User: A lone phenylalanine sits within a largely polar, acidic site on my target, an HMA domain-containing protein from Bacillaceae. What does an antibody Fv need to fit this site?

Target: MPHNTLFIKEAHGHDNIQKLESFLMNVPGIERVLVDTDDGEIKVEYDDDQIELQEITTNIESEGFHIEIK

Starting Fv: VH: EVQLVQSGAEVKKPGESLKISCKGSGYTFTNLIIAWVRQMPGKGLEWMGMINLFSSSARYSPSFQGQVTISADKSITTAYLQWSSLKASDTAMYYCARLPRSRKEYSLYWGQGTLVTVSS VL: DIVMTQTPLSSPVTLGQPASISCRSSQSVLDIQGKNRLSWLQQRPGQPPRLLIYKASNRASGVPDRFSGSGAGTDFTLKISRVEAEDVGVYYCMQDLTGPYTFGGGTKVEIK

The two are predicted to dock like this:
Amino acid sequence: MPHNTLFIKEAHGHDNIQKLESFLMNVPGIERVLVDTDDGEIKVEYDDDQIELQEITTNIESEGFHIEIK
Amino acid sequence: EVQLVQSGAEVKKPGESLKISCKGSGYTFTNLIIAWVRQMPGKGLEWMGMINLFSSSARYSPSFQGQVTISADKSITTAYLQWSSLKASDTAMYYCARLPRSRKEYSLYWGQGTLVTVSS
Amino acid sequence: DIVMTQTPLSSPVTLGQPASISCRSSQSVLDIQGKNRLSWLQQRPGQPPRLLIYKASNRASGVPDRFSGSGAGTDFTLKISRVEAEDVGVYYCMQDLTGPYTFGGGTKVEIK
Repeated sequence: MPHNTLFIKEAHGHDNIQKLESFLMNVPGIERVLVDTDDGEIKVEYDDDQIELQEITTNIESEGFHIEIK
Repeated sequence: EVQLVQSGAEVKKPGESLKISCKGSGYTFTNLIIAWVRQMPGKGLEWMGMINLFSSSARYSPSFQGQVTISADKSITTAYLQWSSLKASDTAMYYCARLPRSRKEYSLYWGQGTLVTVSS
Repeated sequence: DIVMTQTPLSSPVTLGQPASISCRSSQSVLDIQGKNRLSWLQQRPGQPPRLLIYKASNRASGVPDRFSGSGAGTDFTLKISRVEAEDVGVYYCMQDLTGPYTFGGGTKVEIK
């Protein structure tokens, strides 16, 4: 089960984090989402037969969030 | 087989409104992001924006923000591109494209294009 | 926005000879998995674009092996080892690392 850690500029504050988690858990192929509320770190576990990282990041961006490349 | 079928060519006058469509079909349209791409006559490709058909959330390239509206009807797997008041400079070919999903379906599917001509 | 710069703008090529197209990004297109998020598209006259190469070097389904992509980071190359008549068209690089996705200006490949 592949996973990746992403950093999201807007992933601070409980409202944004809840919105993001709720959205991601509804994306087919995403199995688990863990968010660190303090630094915008998001661990996403997914089925790479159904979805790949680029689609995950595109879904995040389509909702108005910005992924930081580190 | 995944297909994107766009609405037909349009001939319009400046100031008129227009809504063009991109309908997806195929076996696996459960999570779909549709992009809109402009190609002005004799010019290259320009990314206009995208929409998530699942959430209906649209995001725009900065140069197109406020210039067009991207929307969707997920019940018929259709994305739309809309102008409230066309300008002659909107004359272009407009493509929709489906972004790649997974390693097993790593493909970029394109609609056939919709030619929009805006002239006085 | 990541700016993509293609050279040359036009590439007239004798049939059967190689062609080489360069694409440079204003910043690295390397993703967190170590993949270069750089695609090459072909647009034949009167047709929509089609995907040739993804993640810098992988040929899309149905693309002949005379097409190859290489490069990393900010500098990428599309090569056609032996240009055929059906290869006439405009070639675009595209970054899909982060939105808004951006295209190079295009390279027109012509016979002669």

Model: We can compare each candidate with the running best, initially your Fv. All structures and rankings are predictions, with no experiment behind them. Numbering is sequential along each chain, and antibody residues are marked heavy or light.

User: What happens with heavy F to G at position 54, light T to N at 98 and light Y to Q at 101?

Model: Predicted binding is unchanged, so the start remains the running best. Heavy 54 leaves target N26, and light 98 and 101 lose their hydrogen bonds to target E61 and T58. These contacts seem dispensable here.

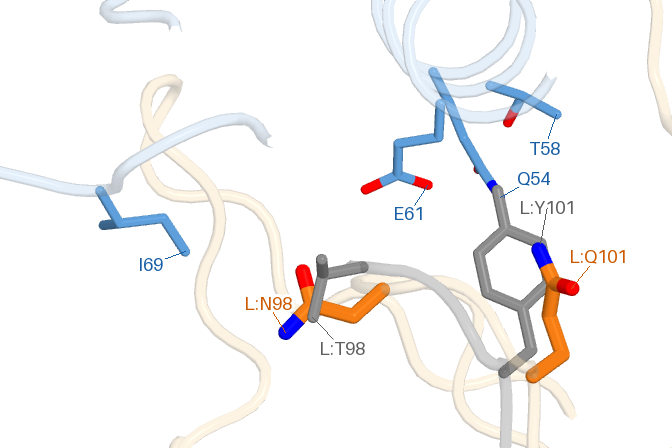
Light Y to Q at 101 and T to N at 98, with old side chains gray, new ones orange, and target Q54, T58, E61 and I69 blue. Here and below, any dashes link polar atoms that lie close in one sampled model; some don't hold up in repeat predictions, and the text doesn't count them.

User: And heavy S to E at position 57, heavy S to T at 102 and light G to T at 99?

Model: This candidate ranks higher and becomes the running best. Light T99 keeps the backbone hydrogen bond to target E61 and adds packing against it. Heavy T102 touches target Q50 but no longer I51, while heavy E57 brings a like charge near target E63. The added packing may outweigh that repulsion, but no mutation can be credited alone.

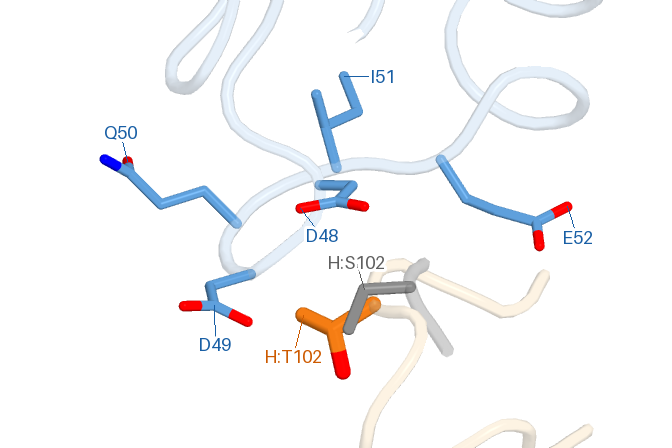
Heavy S to T at 102, beside target D48 through E52.

User: What about heavy R to Q at position 59, heavy L to R at 99 and light Y to N at 101?

Model: It ranks about level and is not kept. Heavy Q59 hydrogen-bonds to the backbone of target S62, but heavy R99 only grazes target T58, where leucine packed, and light N101 loses the bond to it. Gains and losses may cancel.

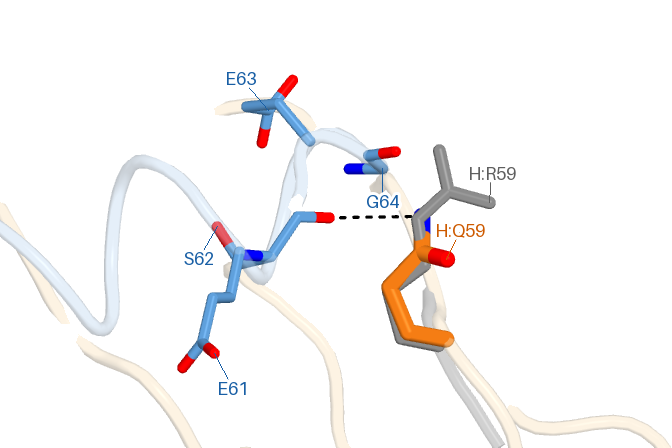
Heavy R to Q at 59, beside target E61 through G64.

User: Heavy Y to E at position 106?

Model: Predicted binding is reduced. The tyrosine lies against target E52 and hydrogen-bonds to Q54, whereas the variant cannot be placed reliably. Glutamate removes the ring and probably repels this acidic patch.

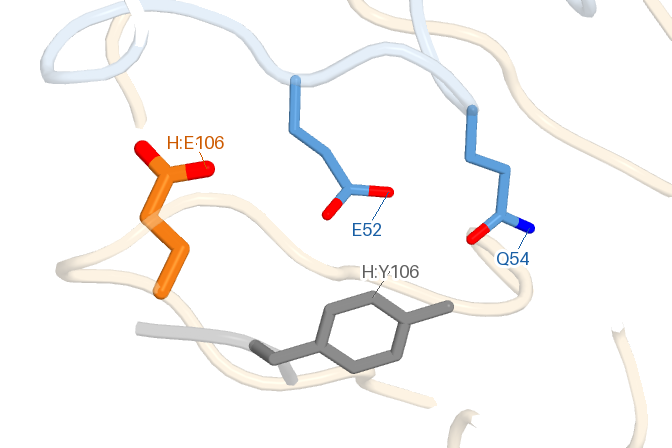
Heavy Y to E at 106, overlaid on the earlier pose near target E52 and Q54.

User: Heavy F to L at position 54?

Model: Predicted binding is improved, and the leucine is carried forward. It retains the ring's contacts with target F23 and N26 and also reaches V27, while heavy N31 gains a hydrogen bond to target N59. A flexible aliphatic side chain may fit this partly hydrophobic patch better.

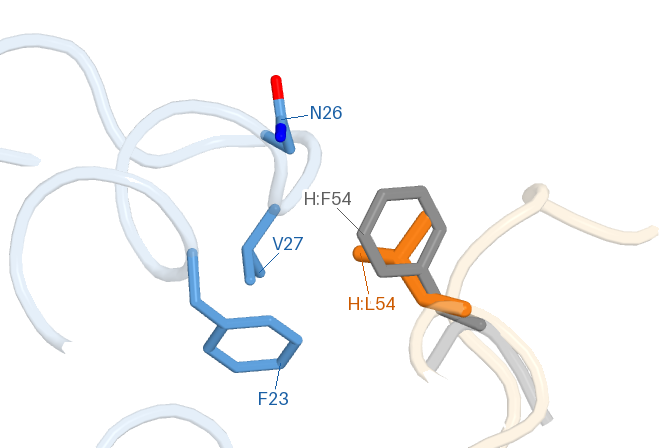
Heavy F to L at 54, with target F23, N26 and V27.

User: How about heavy N to L at position 52, R to A at 101 and Y to F at 106?

Model: That ranks far lower, with no dependable pose. It removes the groups through which heavy N52 hydrogen-bonds to target N59 and S62, heavy R101 pairs with target E55, and heavy Y106 bonds to target Q54. Lost polar contacts are a plausible cause, though their shares are unknown.

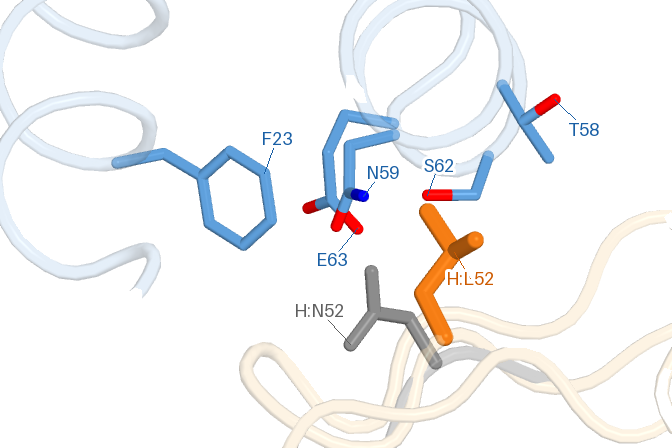
Heavy N to L at 52, overlaid on the earlier pose near target F23, N59 and S62.

User: Heavy L to V at position 54?

Model: The candidate ranks lower. Packing against target F23, N26 and V27 disappears, as does the bond from heavy N31 to target N59. Valine is probably too short to match leucine's reach.

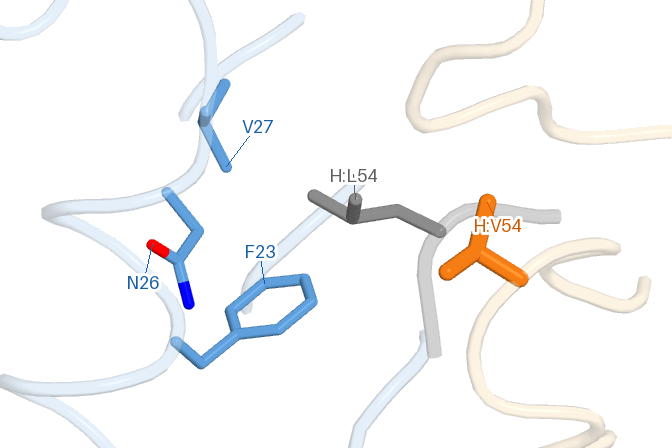
Heavy L to V at 54, with target F23, N26 and V27.

User: What of heavy F to Y at position 29, R to K at 59 and R to S at 101?

Model: Together they reduce predicted binding. Heavy 29 has no lasting target contact either way. Heavy K59 trades packing on target G64 for a hydrogen bond to H66, and heavy S101 replaces the salt bridge to target E55 with a hydrogen bond. This candidate cannot separate their effects.

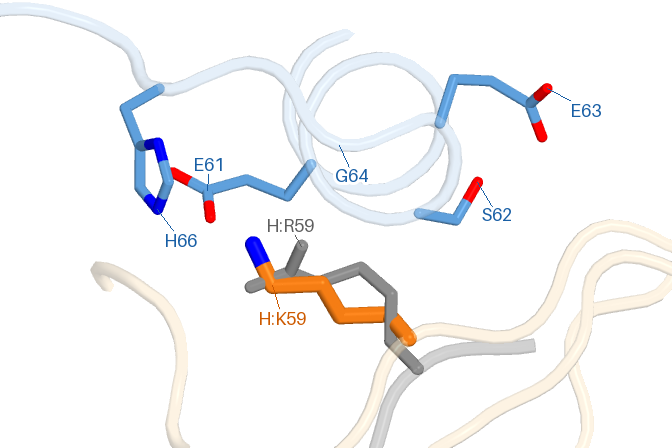
Heavy R to K at 59, with target S62, G64 and H66.

User: And heavy R to S at position 101 alone?

Model: Predicted binding is unchanged, and arginine stays. Serine gives up target E55 and the P28 backbone but rests against Q54, while new contacts form elsewhere. The previous drop therefore probably involves the other mutations, or the combination.

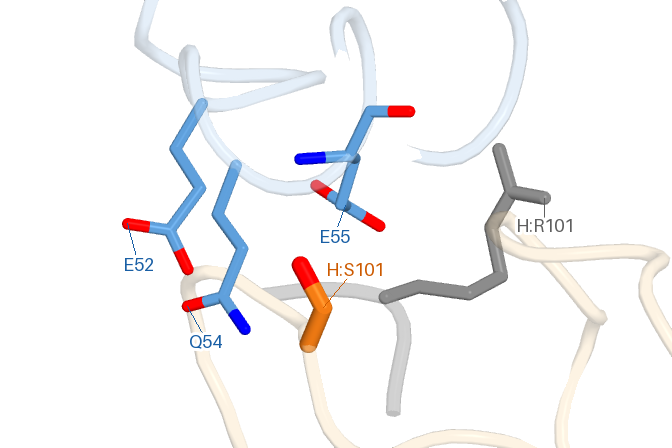
Heavy R to S at 101, with the old binder overlaid on the new pose near target E52, Q54 and E55.

User: Heavy T to S at position 102, with light Q to E at 33 and light T to N at 98?

Model: The ranking holds steady, so none is kept. Heavy S102 loses target D49, and light N98 preserves the bond to target E61. Light E33 gains hydrogen bonds to target N4 and Y46, perhaps offset by repulsion from target E52.

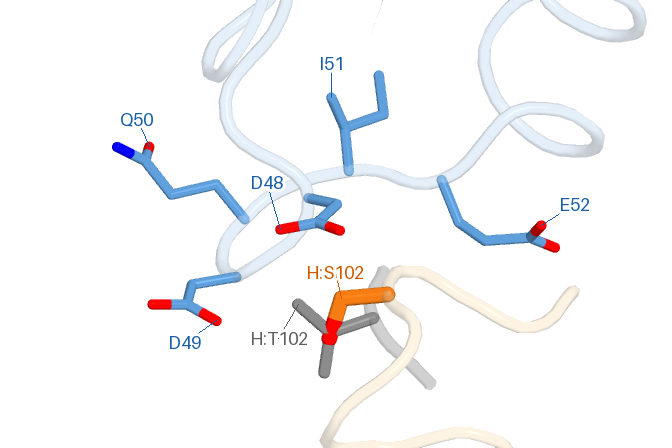
Heavy T to S at 102, beside target D48 through E52.

User: Light Q to Y at position 33?

Model: Predicted binding is sharply reduced. Glutamine nestles against target L53, but with tyrosine no trustworthy pose emerges. Since the similarly sized glutamate is tolerated in combination, bulk is the likely problem.

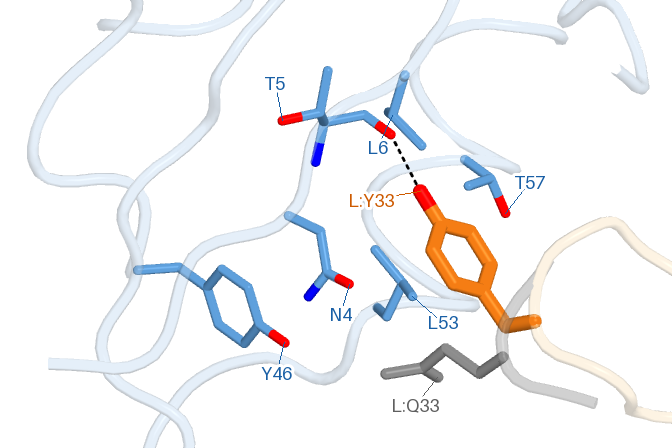
Light Q to Y at 33, with target N4, Y46 and L53.

User: What about light R to Y at position 37, T to N at 98 and Y to Q at 101?

Model: This ranks much lower, and its placement is uncertain. The original residues contact target Q54, E61 and T58, respectively. The latter two mutations are tolerated in an earlier combination, so suspicion falls on losing light R37 near the acidic patch, although it is not tested alone.

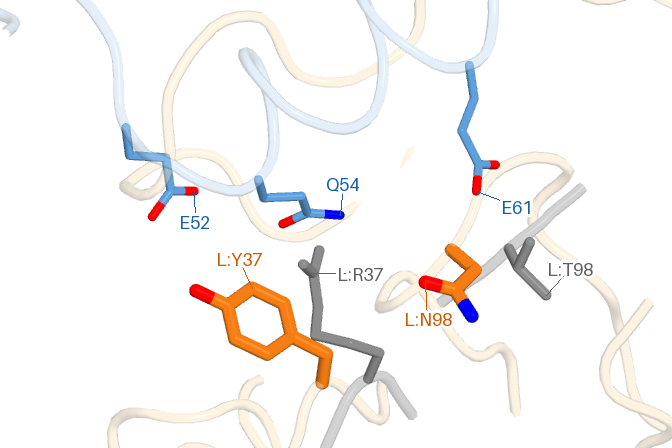
Light T to N at 98 and R to Y at 37, overlaid on the earlier pose near target E52, Q54 and E61.

User: Heavy P to K at position 100?

Model: It ranks far higher and becomes the running best. Proline only brushes target E55, and lysine makes no stable contact, so direct contacts do not explain the gain. Elsewhere, heavy R101 settles against target E52 and Q54 and heavy L32 against target V27, while heavy N31 and Y106 lose hydrogen bonds. A freer loop or added positive charge may help.

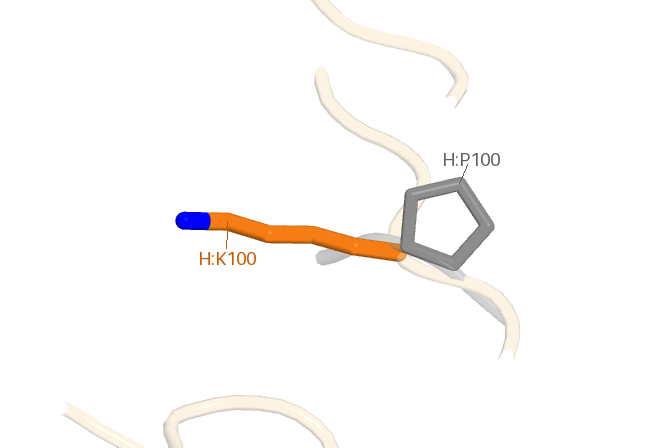
Heavy P to K at 100, with no target residue close enough to draw.

User: Light Y to D at position 101?

Model: Predicted binding is unchanged, and tyrosine stays. Its hydrogen bond to target T58 goes, as does that from light T98 to target E61, again suggesting that neither is essential.

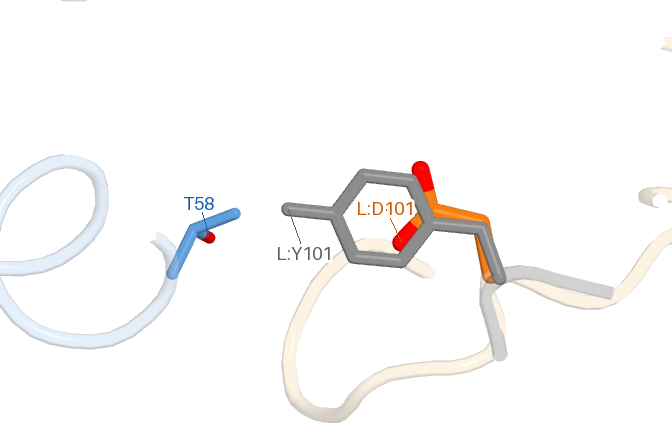
Light Y to D at 101, with target T58.

User: Heavy T to P at position 102?

Model: The candidate ranks far lower. Contact with target D49 and Q50 vanishes, and neighbouring heavy R101 swaps its backbone pairing with target E52 for bonds to the D48 and I51 backbones. Proline, rigid and lacking an amide hydrogen, probably distorts the loop.

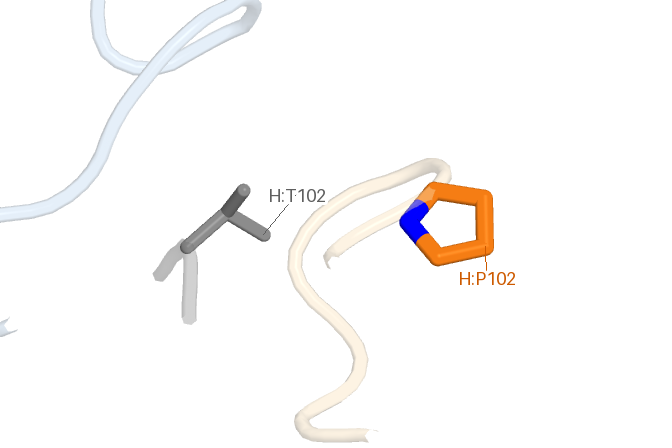
Heavy T to P at 102, with the old binder overlaid on the new pose and no target residue close enough to draw.

User: And heavy L to V at position 54, S to T at 55 and R to P at 101?

Model: Predicted binding is greatly reduced, leaving no reliable pose. Beforehand, heavy L54 and S55 touch target F23, with the serine also bonding to target E63. Valine is already unfavorable alone, and proline may additionally disrupt the backbone pairing of heavy 101 with target E52.

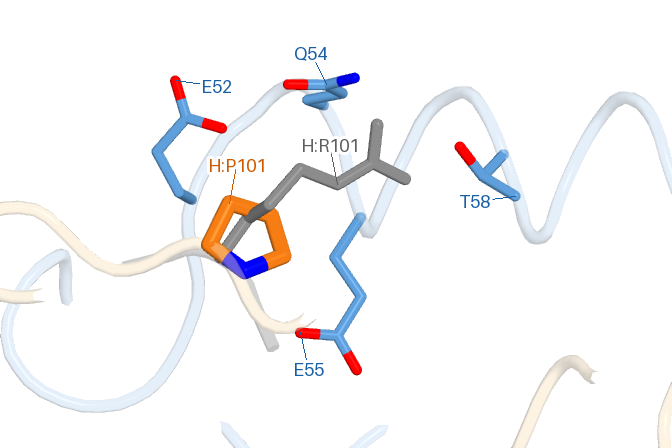
Heavy R to P at 101, with target E52, Q54, E55 and T58.

User: Light L to I at position 30?

Model: It ranks about the same and is not kept. Leucine merely skims target I69 and isoleucine has no persistent contact, so little seems at stake.

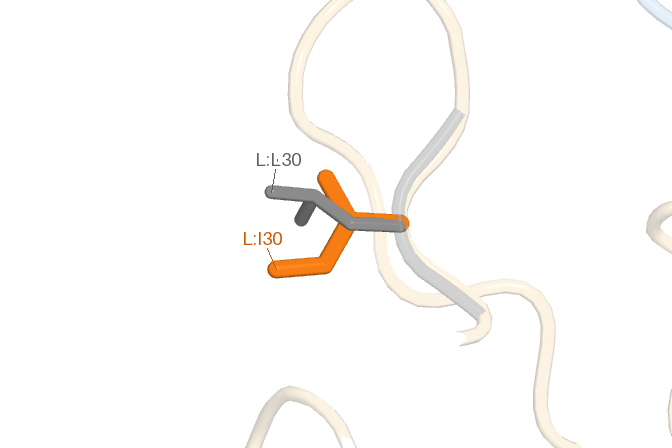
Light L to I at 30, with no target residue close enough to draw.

User: Which design is best overall?

Model: The one carrying heavy L54, E57, K100 and T102 with light T99. It ranks far higher than the start, with a confidently predicted interface.

Its sequence: VH: EVQLVQSGAEVKKPGESLKISCKGSGYTFTNLIIAWVRQMPGKGLEWMGMINLLSSEARYSPSFQGQVTISADKSITTAYLQWSSLKASDTAMYYCARLKRTRKEYSLYWGQGTLVTVSS VL: DIVMTQTPLSSPVTLGQPASISCRSSQSVLDIQGKNRLSWLQQRPGQPPRLLIYKASNRASGVPDRFSGSGAGTDFTLKISRVEAEDVGVYYCMQDLTTPYTFGGGTKVEIK

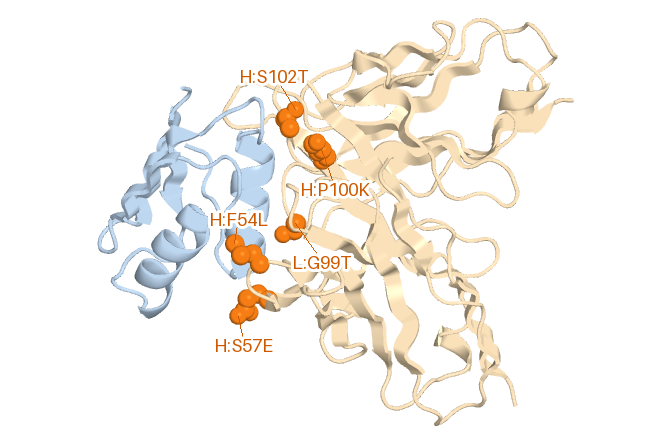
The final complex, with the target pale blue, the binder pale orange and side chains that differ from the start as orange spheres.

User: So what does this target want?

Model: The predictions favor positive charge facing target D48, D49, E52 and E55, supplied by heavy R101 and R103 and light R37 and K55, although heavy 101 tolerates serine. They prefer lysine to proline at heavy 100, and leucine at heavy 54 against target F23, N26 and V27. Along the helix, the best model uses polar side chains: heavy N52 for target N59 and S62, and light T99 for target E61, though neither is tested alone. Light 33 suits a glutamine-sized residue beside target L53, while light 101 is permissive.

The predictions disfavor glutamate at heavy 106, valine at heavy 54, tyrosine at light 33 and proline at heavy 102. On the evidence of combinations only, they also argue against proline at heavy 101 and tyrosine at light 37.